User: The target is a bacterial PIN domain-containing protein: MSNKAIVLDANILIRAVLGTRVRELVMAHVHAVQFFAPDVAYTDARKYLPALLEKRGVASESAIAVLDSLVPLIQIVDAEIYGDAQAAALQRIGARDADDWPVLACAMAIGCPVWTEDADFFGTGVATWTTDRIQFYLN

The starting nanobody, numbered sequentially, is: EVQLVESGGGLVQPGRSLTLSCAASGSNFSLQVMGWYRQAPGKQRELVAAIISILTYEADSVKGRFTISRDNAKNSIYLQMNSLRPEDTALYYCARIQQTLGLTIYWGQGTQVTVSS

Co-folded model of the target and the binder:
Amino acid sequence: MSNKAIVLDANILIRAVLGTRVRELVMAHVHAVQFFAPDVAYTDARKYLPALLEKRGVASESAIAVLDSLVPLIQIVDAEIYGDAQAAALQRIGARDADDWPVLACAMAIGCPVWTEDADFFGTGVATWTTDRIQFYLN
Amino acid sequence: EVQLVESGGGLVQPGRSLTLSCAASGSNFSLQVMGWYRQAPGKQRELVAAIISILTYEADSVKGRFTISRDNAKNSIYLQMNSLRPEDTALYYCARIQQTLGLTIYWGQGTQVTVSS
């Protein structure tokens, strides 16, 4: 039984929709790694994708369909599960970017690393993996 | 409850094709993560292909030769296996992968594919 888990932030969810690398990494490890995202990261990805696609001249309906297709692969974590860690998460990351607390709190509650490109997670006490390095964790 | 029944395996010559089928029981088939795995003698079971909704994945070792597909009306997934090689010889398993509070994998019984001269 696999025991690896990792929390994705909203940017990584957006990358999974707009590109192939993140999506292929998730699908290749679906049987061995549990992928999580806090509910607000999923909501943020849904909110920002249309604006990103309008700048590119691409219809947003297909991108939303791809994002929604990832839900069975990426377990969306309700704030009731990670909310008790809010104060601790804000103490660690709030001065840098308070909006990152749900991702950090989710990782703290589950006991796993964060998958992100955001340097604000550095030094928070939770292991942080960027896309170019995450294979060393997933394998 | 959840049952997965594979079919389509057999003995074939290198370069030939096979289509594997997996019929799934249970509700919400179209929402499920489904995949094909294979296990050669003495090796660990490995992912060959996965499908969820409109998204597909094929492992690098089979990309371009194998294609996974889904027929929601028949509650079935398929693996089209072209340009078969001896190294594709394995027991092929259908799987339903369910990520709820944890990770649960439902396995079929497997269908043997043997590629030999």
């Amino acid at each position: 039984m696999s025991n690896k888990a990792i929390v994705l932030d909203a940017n990584i969810l957006i990358r999974a929709v707009l590109g192939t690398r993140v999506r292929e990494l998730v699908m290749a490890h679906v049987h061995a790694v549990q992928f999580f995202a806090p509910d607000v990261a999923y909501t943020d990805a849904r909110k920002y994708l249309p604006a990103l696609l309008e700048k590119r001249g691409v219809a947003s309906e297909s991108a939303i369909a791809v994002l929604d297709s990832l839900v069975p692969l990426i377990q969306i974590v309700d704030a009731e599960i990670y909310g008790d860690a809010q104060a601790a998460a804000l103490q660690r990351i709030g001065a840098r970017d308070a909006d990152d607390w749900p991702v950090l709190a989710c990782a703290m509650a589950i006991g796993c690393p964060v998958w992100t490109e955001d340097a604000d997670f550095f030094g928070t006490g939770v292991a942080t993996w960027t896309t170019d390095r995450i294979q060393f964790y997933l394998n | 409850e959840v049952q997965l029944v594979e079919s389509g395996g057999g003995l074939v010559q290198p370069g030939r094709s096979l289509t594997l089928s997996c019929a799934a029981s249970g509700s919400n088939f179209s929402l499920q993560v489904m995949g094909w795995y294979r296990q050669a003698p003495g090796k660990q079971r490995e992912l060959v292909a996965a499908i969820i909704s409109i998204l597909t994945y094929e492992a690098d070792s089979v990309k371009g030769r194998f294609t996974i597909s889904r027929d929601n009306a028949k509650n079935s997934i398929y693996l089209q296996m072209n340009s078969l090689r001896p190294e594709d010889t394995a027991l092929y398993y259908c799987a339903r992968i369910q990520q709820t509070l944890g990770l649960t994998i439902y396995w079929g019984q497997g269908t043997q594919v043997t590629v030999s001269s």

Expert: All structures and binding effects here are computed, not measured, and may be mistaken.

User: The binder's S53, in CDR2, hydrogen-bonds to target S69. Is the S53M mutant predicted to bind less or more avidly than the start?

Expert: More avidly, so it becomes the running best. M53 rests against S69, and binder I54 gains contact with target V66. Nonpolar packing seems to outweigh the lost hydrogen bond.

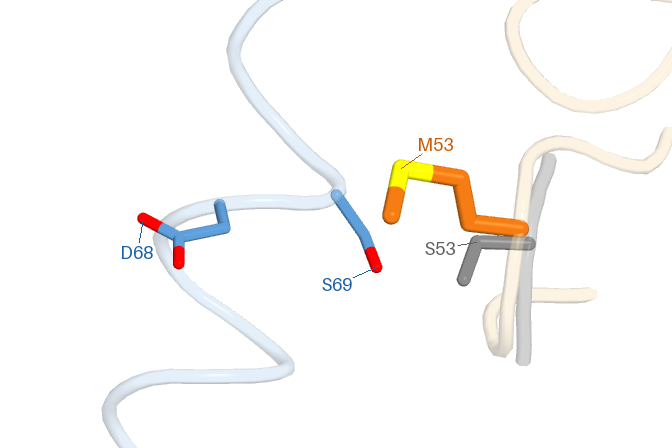
S53M beside target D68 and S69, with the old side chain gray, the new one orange and target residues blue. In every panel, a dashed line is a polar contact in that particular model; only those that persist from model to model count as bonds in the text.

User: Binder L103, in CDR3, touches target N3, H31 and A32. In what direction, if any, would L103G move predicted binding?

Expert: Downward, so L103 stays. Glycine only grazes H31, and probably leaves this patch uncovered for lack of a side chain.

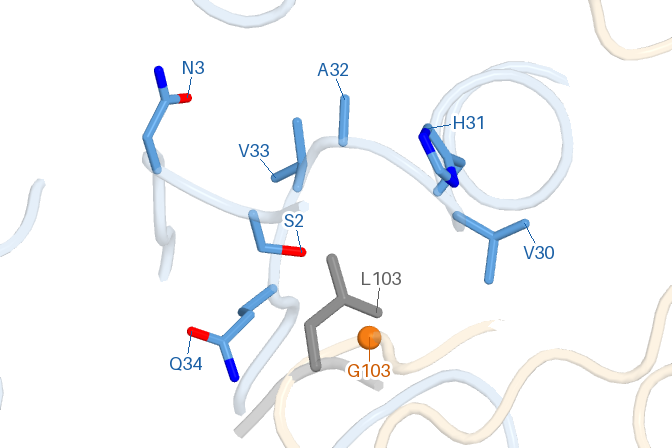
L103G with target N3, H31 and A32.

User: Binder I105, in CDR3, lies against target H31. Does I105L leave modelled binding intact?

Expert: No, it impairs binding severely. The mutant has no reliable placement on the target, so contacts cannot explain the loss, though isoleucine's particular shape may matter.

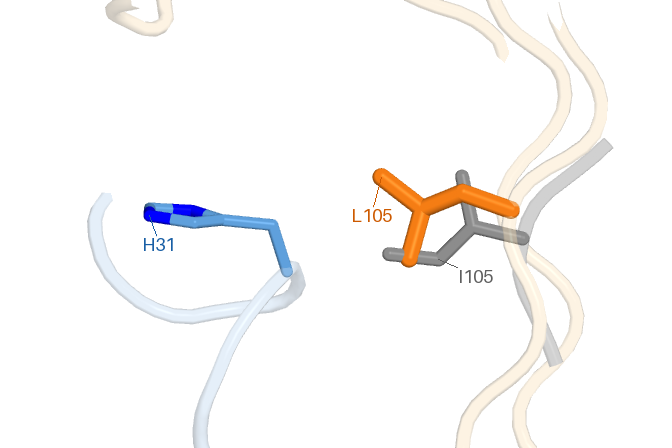
I105L with target H31.

User: Binder Q99, in CDR3, hydrogen-bonds to the backbone of target V30 and V33. It also leans on target Q75 and bonds to it through its own backbone. Should Q99M bind less or more avidly than the running best?

Expert: Less avidly, by prediction. M99 touches V30 and Q75, but the hydrogen bonds go, and binder L103 leaves target N3. Methionine likely supplies the bulk without replacing the polar amide.

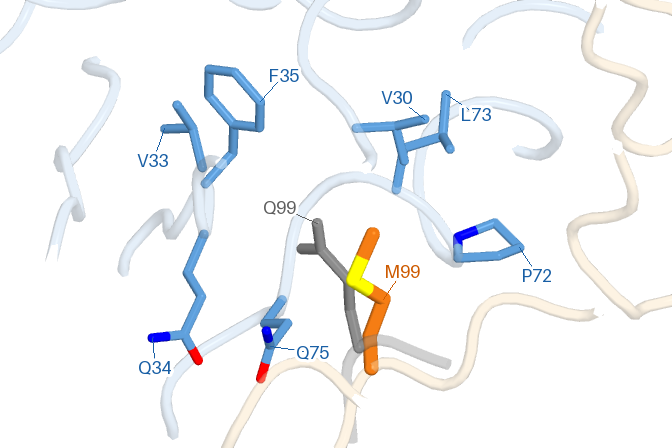
Q99M with target V30, V33 and Q75.

User: Binder M53 rests on target S69. Which way, if any, would M53W move computed binding?

Expert: Sharply downward, so M53 stays. No dependable complex emerges. Perhaps a broad, rigid ring cannot fit where flexible methionine does.

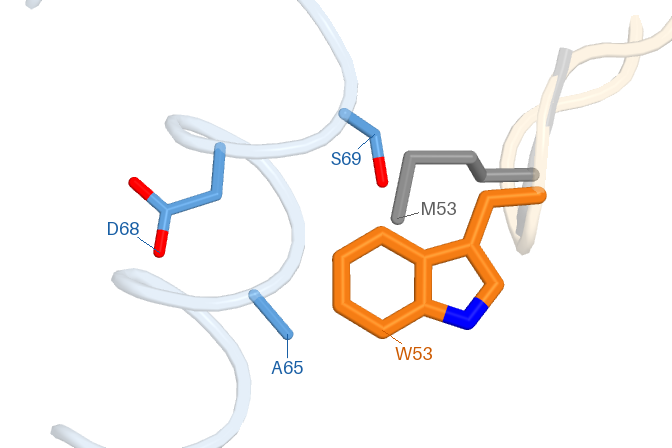
M53W with target A65, D68 and S69.

User: Binder I97, in CDR3, contacts target V30. Is I97K expected to leave binding intact?

Expert: No, it greatly impairs it, and the binder's position becomes uncertain. Burying a charge beside nonpolar V30 is a plausible cause.

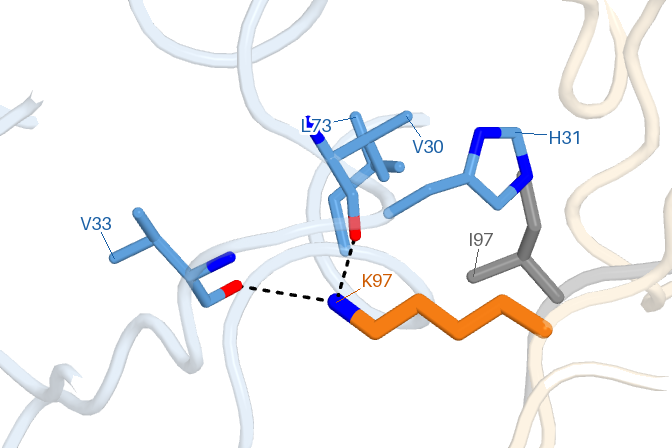
I97K with target V30, H31 and L73.

User: The binder's own V33, in CDR1, touches target V30, P72 and L73. Is V33L predicted to bind less or more avidly than the running best?

Expert: Less avidly. L33 keeps V30 and L73 but loses P72. Binder I54 gains a backbone hydrogen bond to target S69, while binder Y37 loses its bond to target H31. Leucine's shape may nudge the binder out of place.

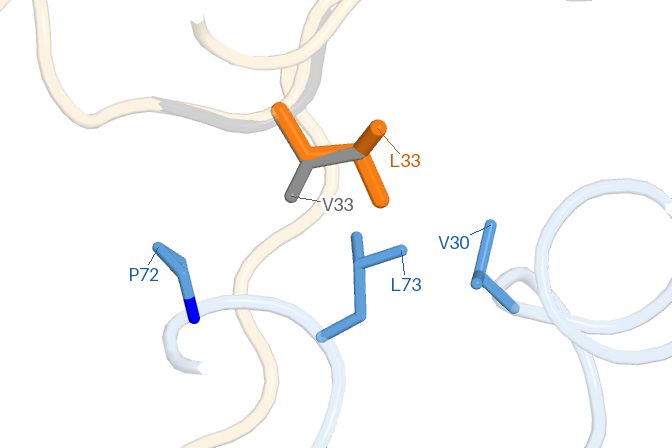
V33L with target V30, P72 and L73.

User: Binder I54, in CDR2, sits against target A65 and V66. In what direction would I54E move predicted binding?

Expert: Steeply downward, with no trustworthy bound arrangement. Glutamate would presumably shed water against these nonpolar residues without finding a partner for its charge.

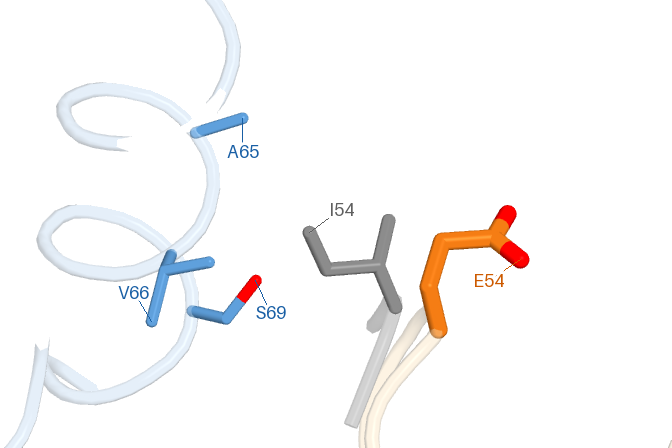
I54E with target A65, V66 and S69.

User: Binder Q99 still bonds to target V30, V33 and Q75. Does Q99S leave modelled binding intact?

Expert: No, it impairs binding badly. S99 bonds to the backbone of target P72 instead. Binder V33 and L103 lose touch with target V30 and N3, respectively, and binder Y37 loses its bond to target H31. Serine is probably too short to reach glutamine's partners.

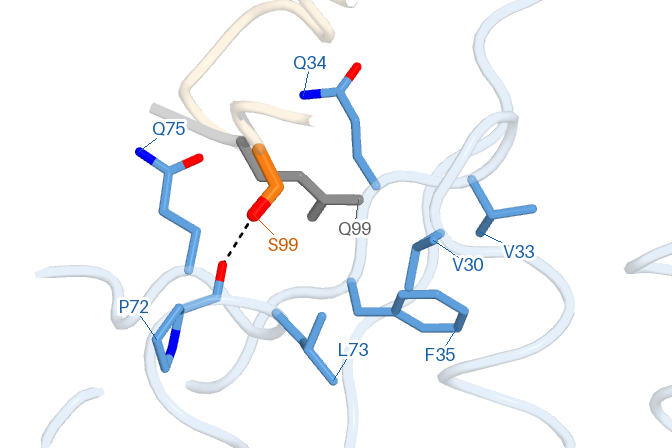
Q99S with target V30, V33, P72 and Q75.

User: Binder L103 still meets target N3, H31 and A32. Is L103I expected to bind less or more avidly than the running best?

Expert: More avidly, and the mutation joins S53M in the running best. I103 keeps those contacts and adds target V33 and Q34. Branching closer to the backbone appears to fit the side chain against this strand.

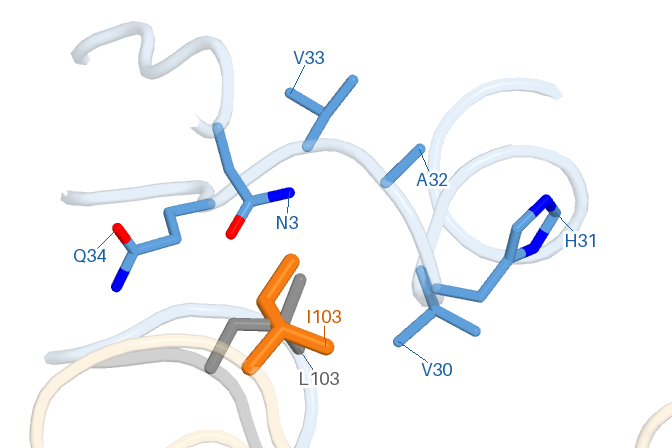
L103I with target N3, H31, A32, V33 and Q34.

User: Binder I97 now touches target V30 and H31. Which way, if any, would I97A move computed binding?

Expert: Far downward, so I97 stays. A97 makes no lasting contact with the target. Binder Q99 gains a hydrogen bond to target Q75 but loses those to the backbone of target V30 and V33. Isoleucine's bulk may both cover the target loop and help position Q99.

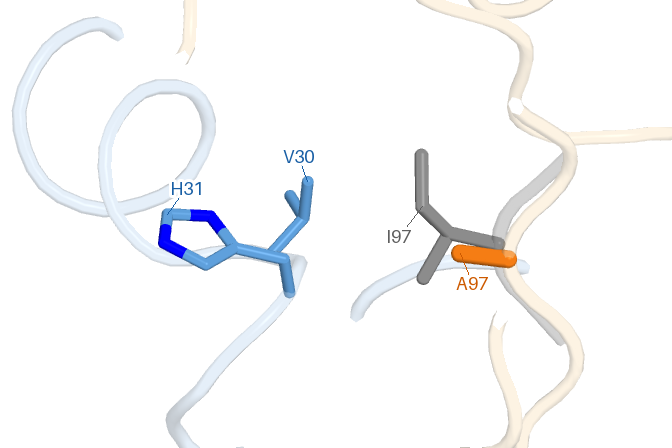
I97A with target V30 and H31.

User: Binder V33 now contacts target V30 and L73. Does V33A leave predicted binding intact?

Expert: No, it impairs binding. A33 merely brushes L73, and is likely too small to fill this hydrophobic spot.

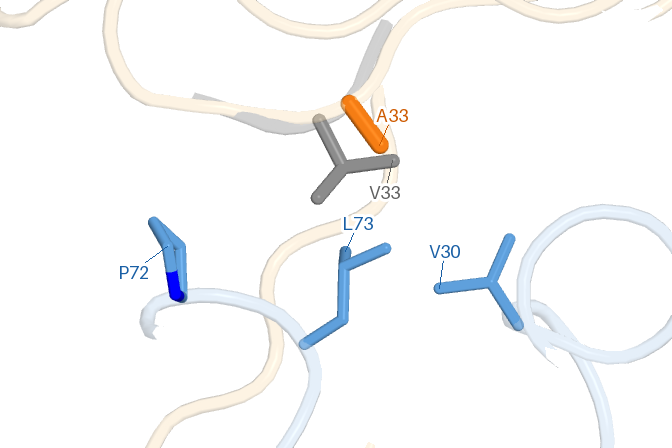
V33A with target V30, P72 and L73.

User: With binder V33 still on target V30 and L73, is V33I predicted to bind less or more avidly than the running best?

Expert: More avidly, so it is carried forward with S53M and L103I. I33 reaches target P72 as well as V30 and L73. It adds bulk while keeping valine's branching next to the backbone, which may explain why it fares better than leucine.

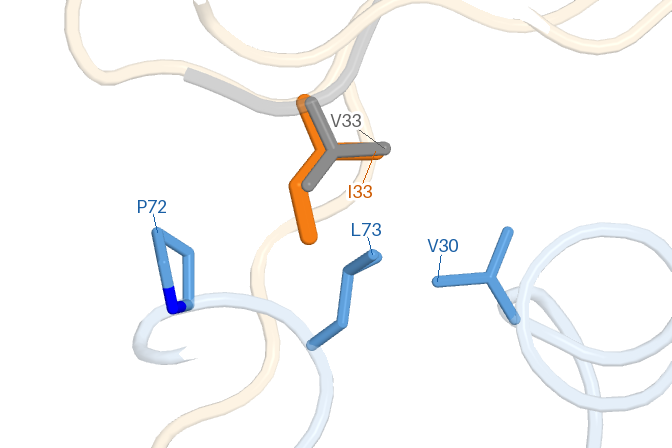
V33I with target V30, P72 and L73.

User: Binder I103 lies along target H31, A32, V33 and Q34. In what direction would I103F move modelled binding?

Expert: Strongly downward, so I103 stays. F103 touches the same residues, but binder Q99 loses its bond to the backbone of target V33, and binder I105 comes away from target H31. The ring may crowd its neighbours.

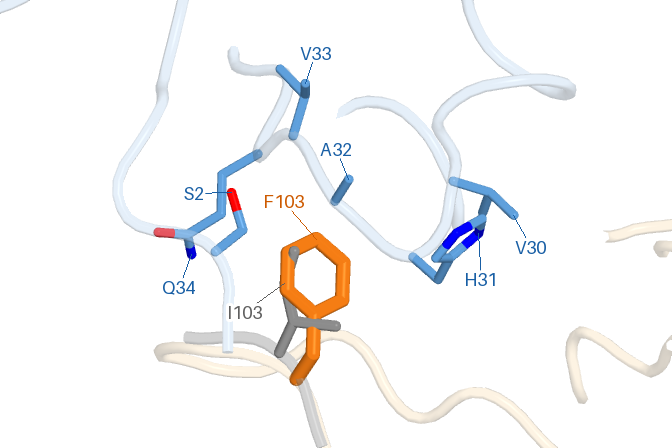
I103F with target H31, A32, V33 and Q34.

User: Binder Y57, in CDR2, covers E24, M27 and A28 on a target helix. Is Y57R expected to leave binding intact?

Expert: No, it impairs it heavily, and no convincing complex remains. Arginine could in principle pair with E24, but probably cannot replace an aromatic face against M27 and A28.

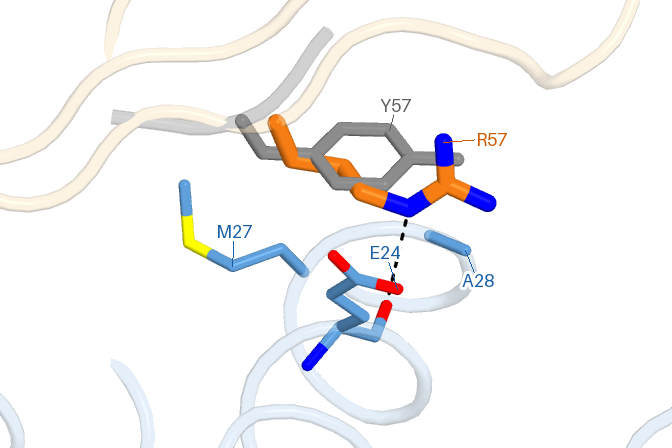
Y57R with target E24, M27 and A28.

User: Which design is best overall?

Expert: The mutant carrying S53M, L103I and V33I, which has a confidently modelled interface and is predicted to bind far better than the start: EVQLVESGGGLVQPGRSLTLSCAASGSNFSLQIMGWYRQAPGKQRELVAAIIMILTYEADSVKGRFTISRDNAKNSIYLQMNSLRPEDTALYYCARIQQTLGITIYWGQGTQVTVSS

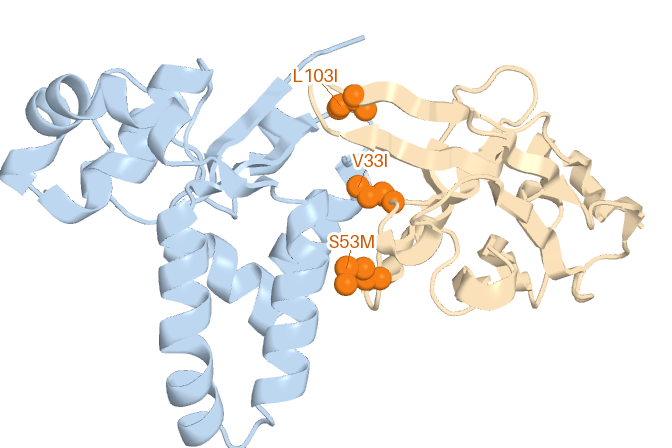
The final complex, with the target pale blue, the binder pale orange and the side chains changed by V33I, S53M and L103I as orange spheres.

User: What does this target want from a binder?

Expert: The predictions favor a closely fitted, mostly hydrophobic surface. Isoleucine suits binder position 33, against target V30, P72 and L73, and binder positions 97, 103 and 105, along the target stretch from V30 to Q34. On the target helices, they favor flexible M53, nonpolar I54 and aromatic Y57 from the binder's CDR2. Binder Q99 supplies a polar anchor, with an amide that reaches the target backbone.

Binder L47, I52 and L55 add packing, binder Y37 hydrogen-bonds to target H31, and binder K63 forms a salt bridge with target E24, though no mutant tests these positions.

In the binder, the predictions argue against charges like those tried at 54, 57 and 97, smaller side chains at 33, 97 and 103, large rings at 53 and 103, and losing the amide at 99. Shape counts even at equal size: leucine is predicted to bind less well than isoleucine at 33, 103 and 105.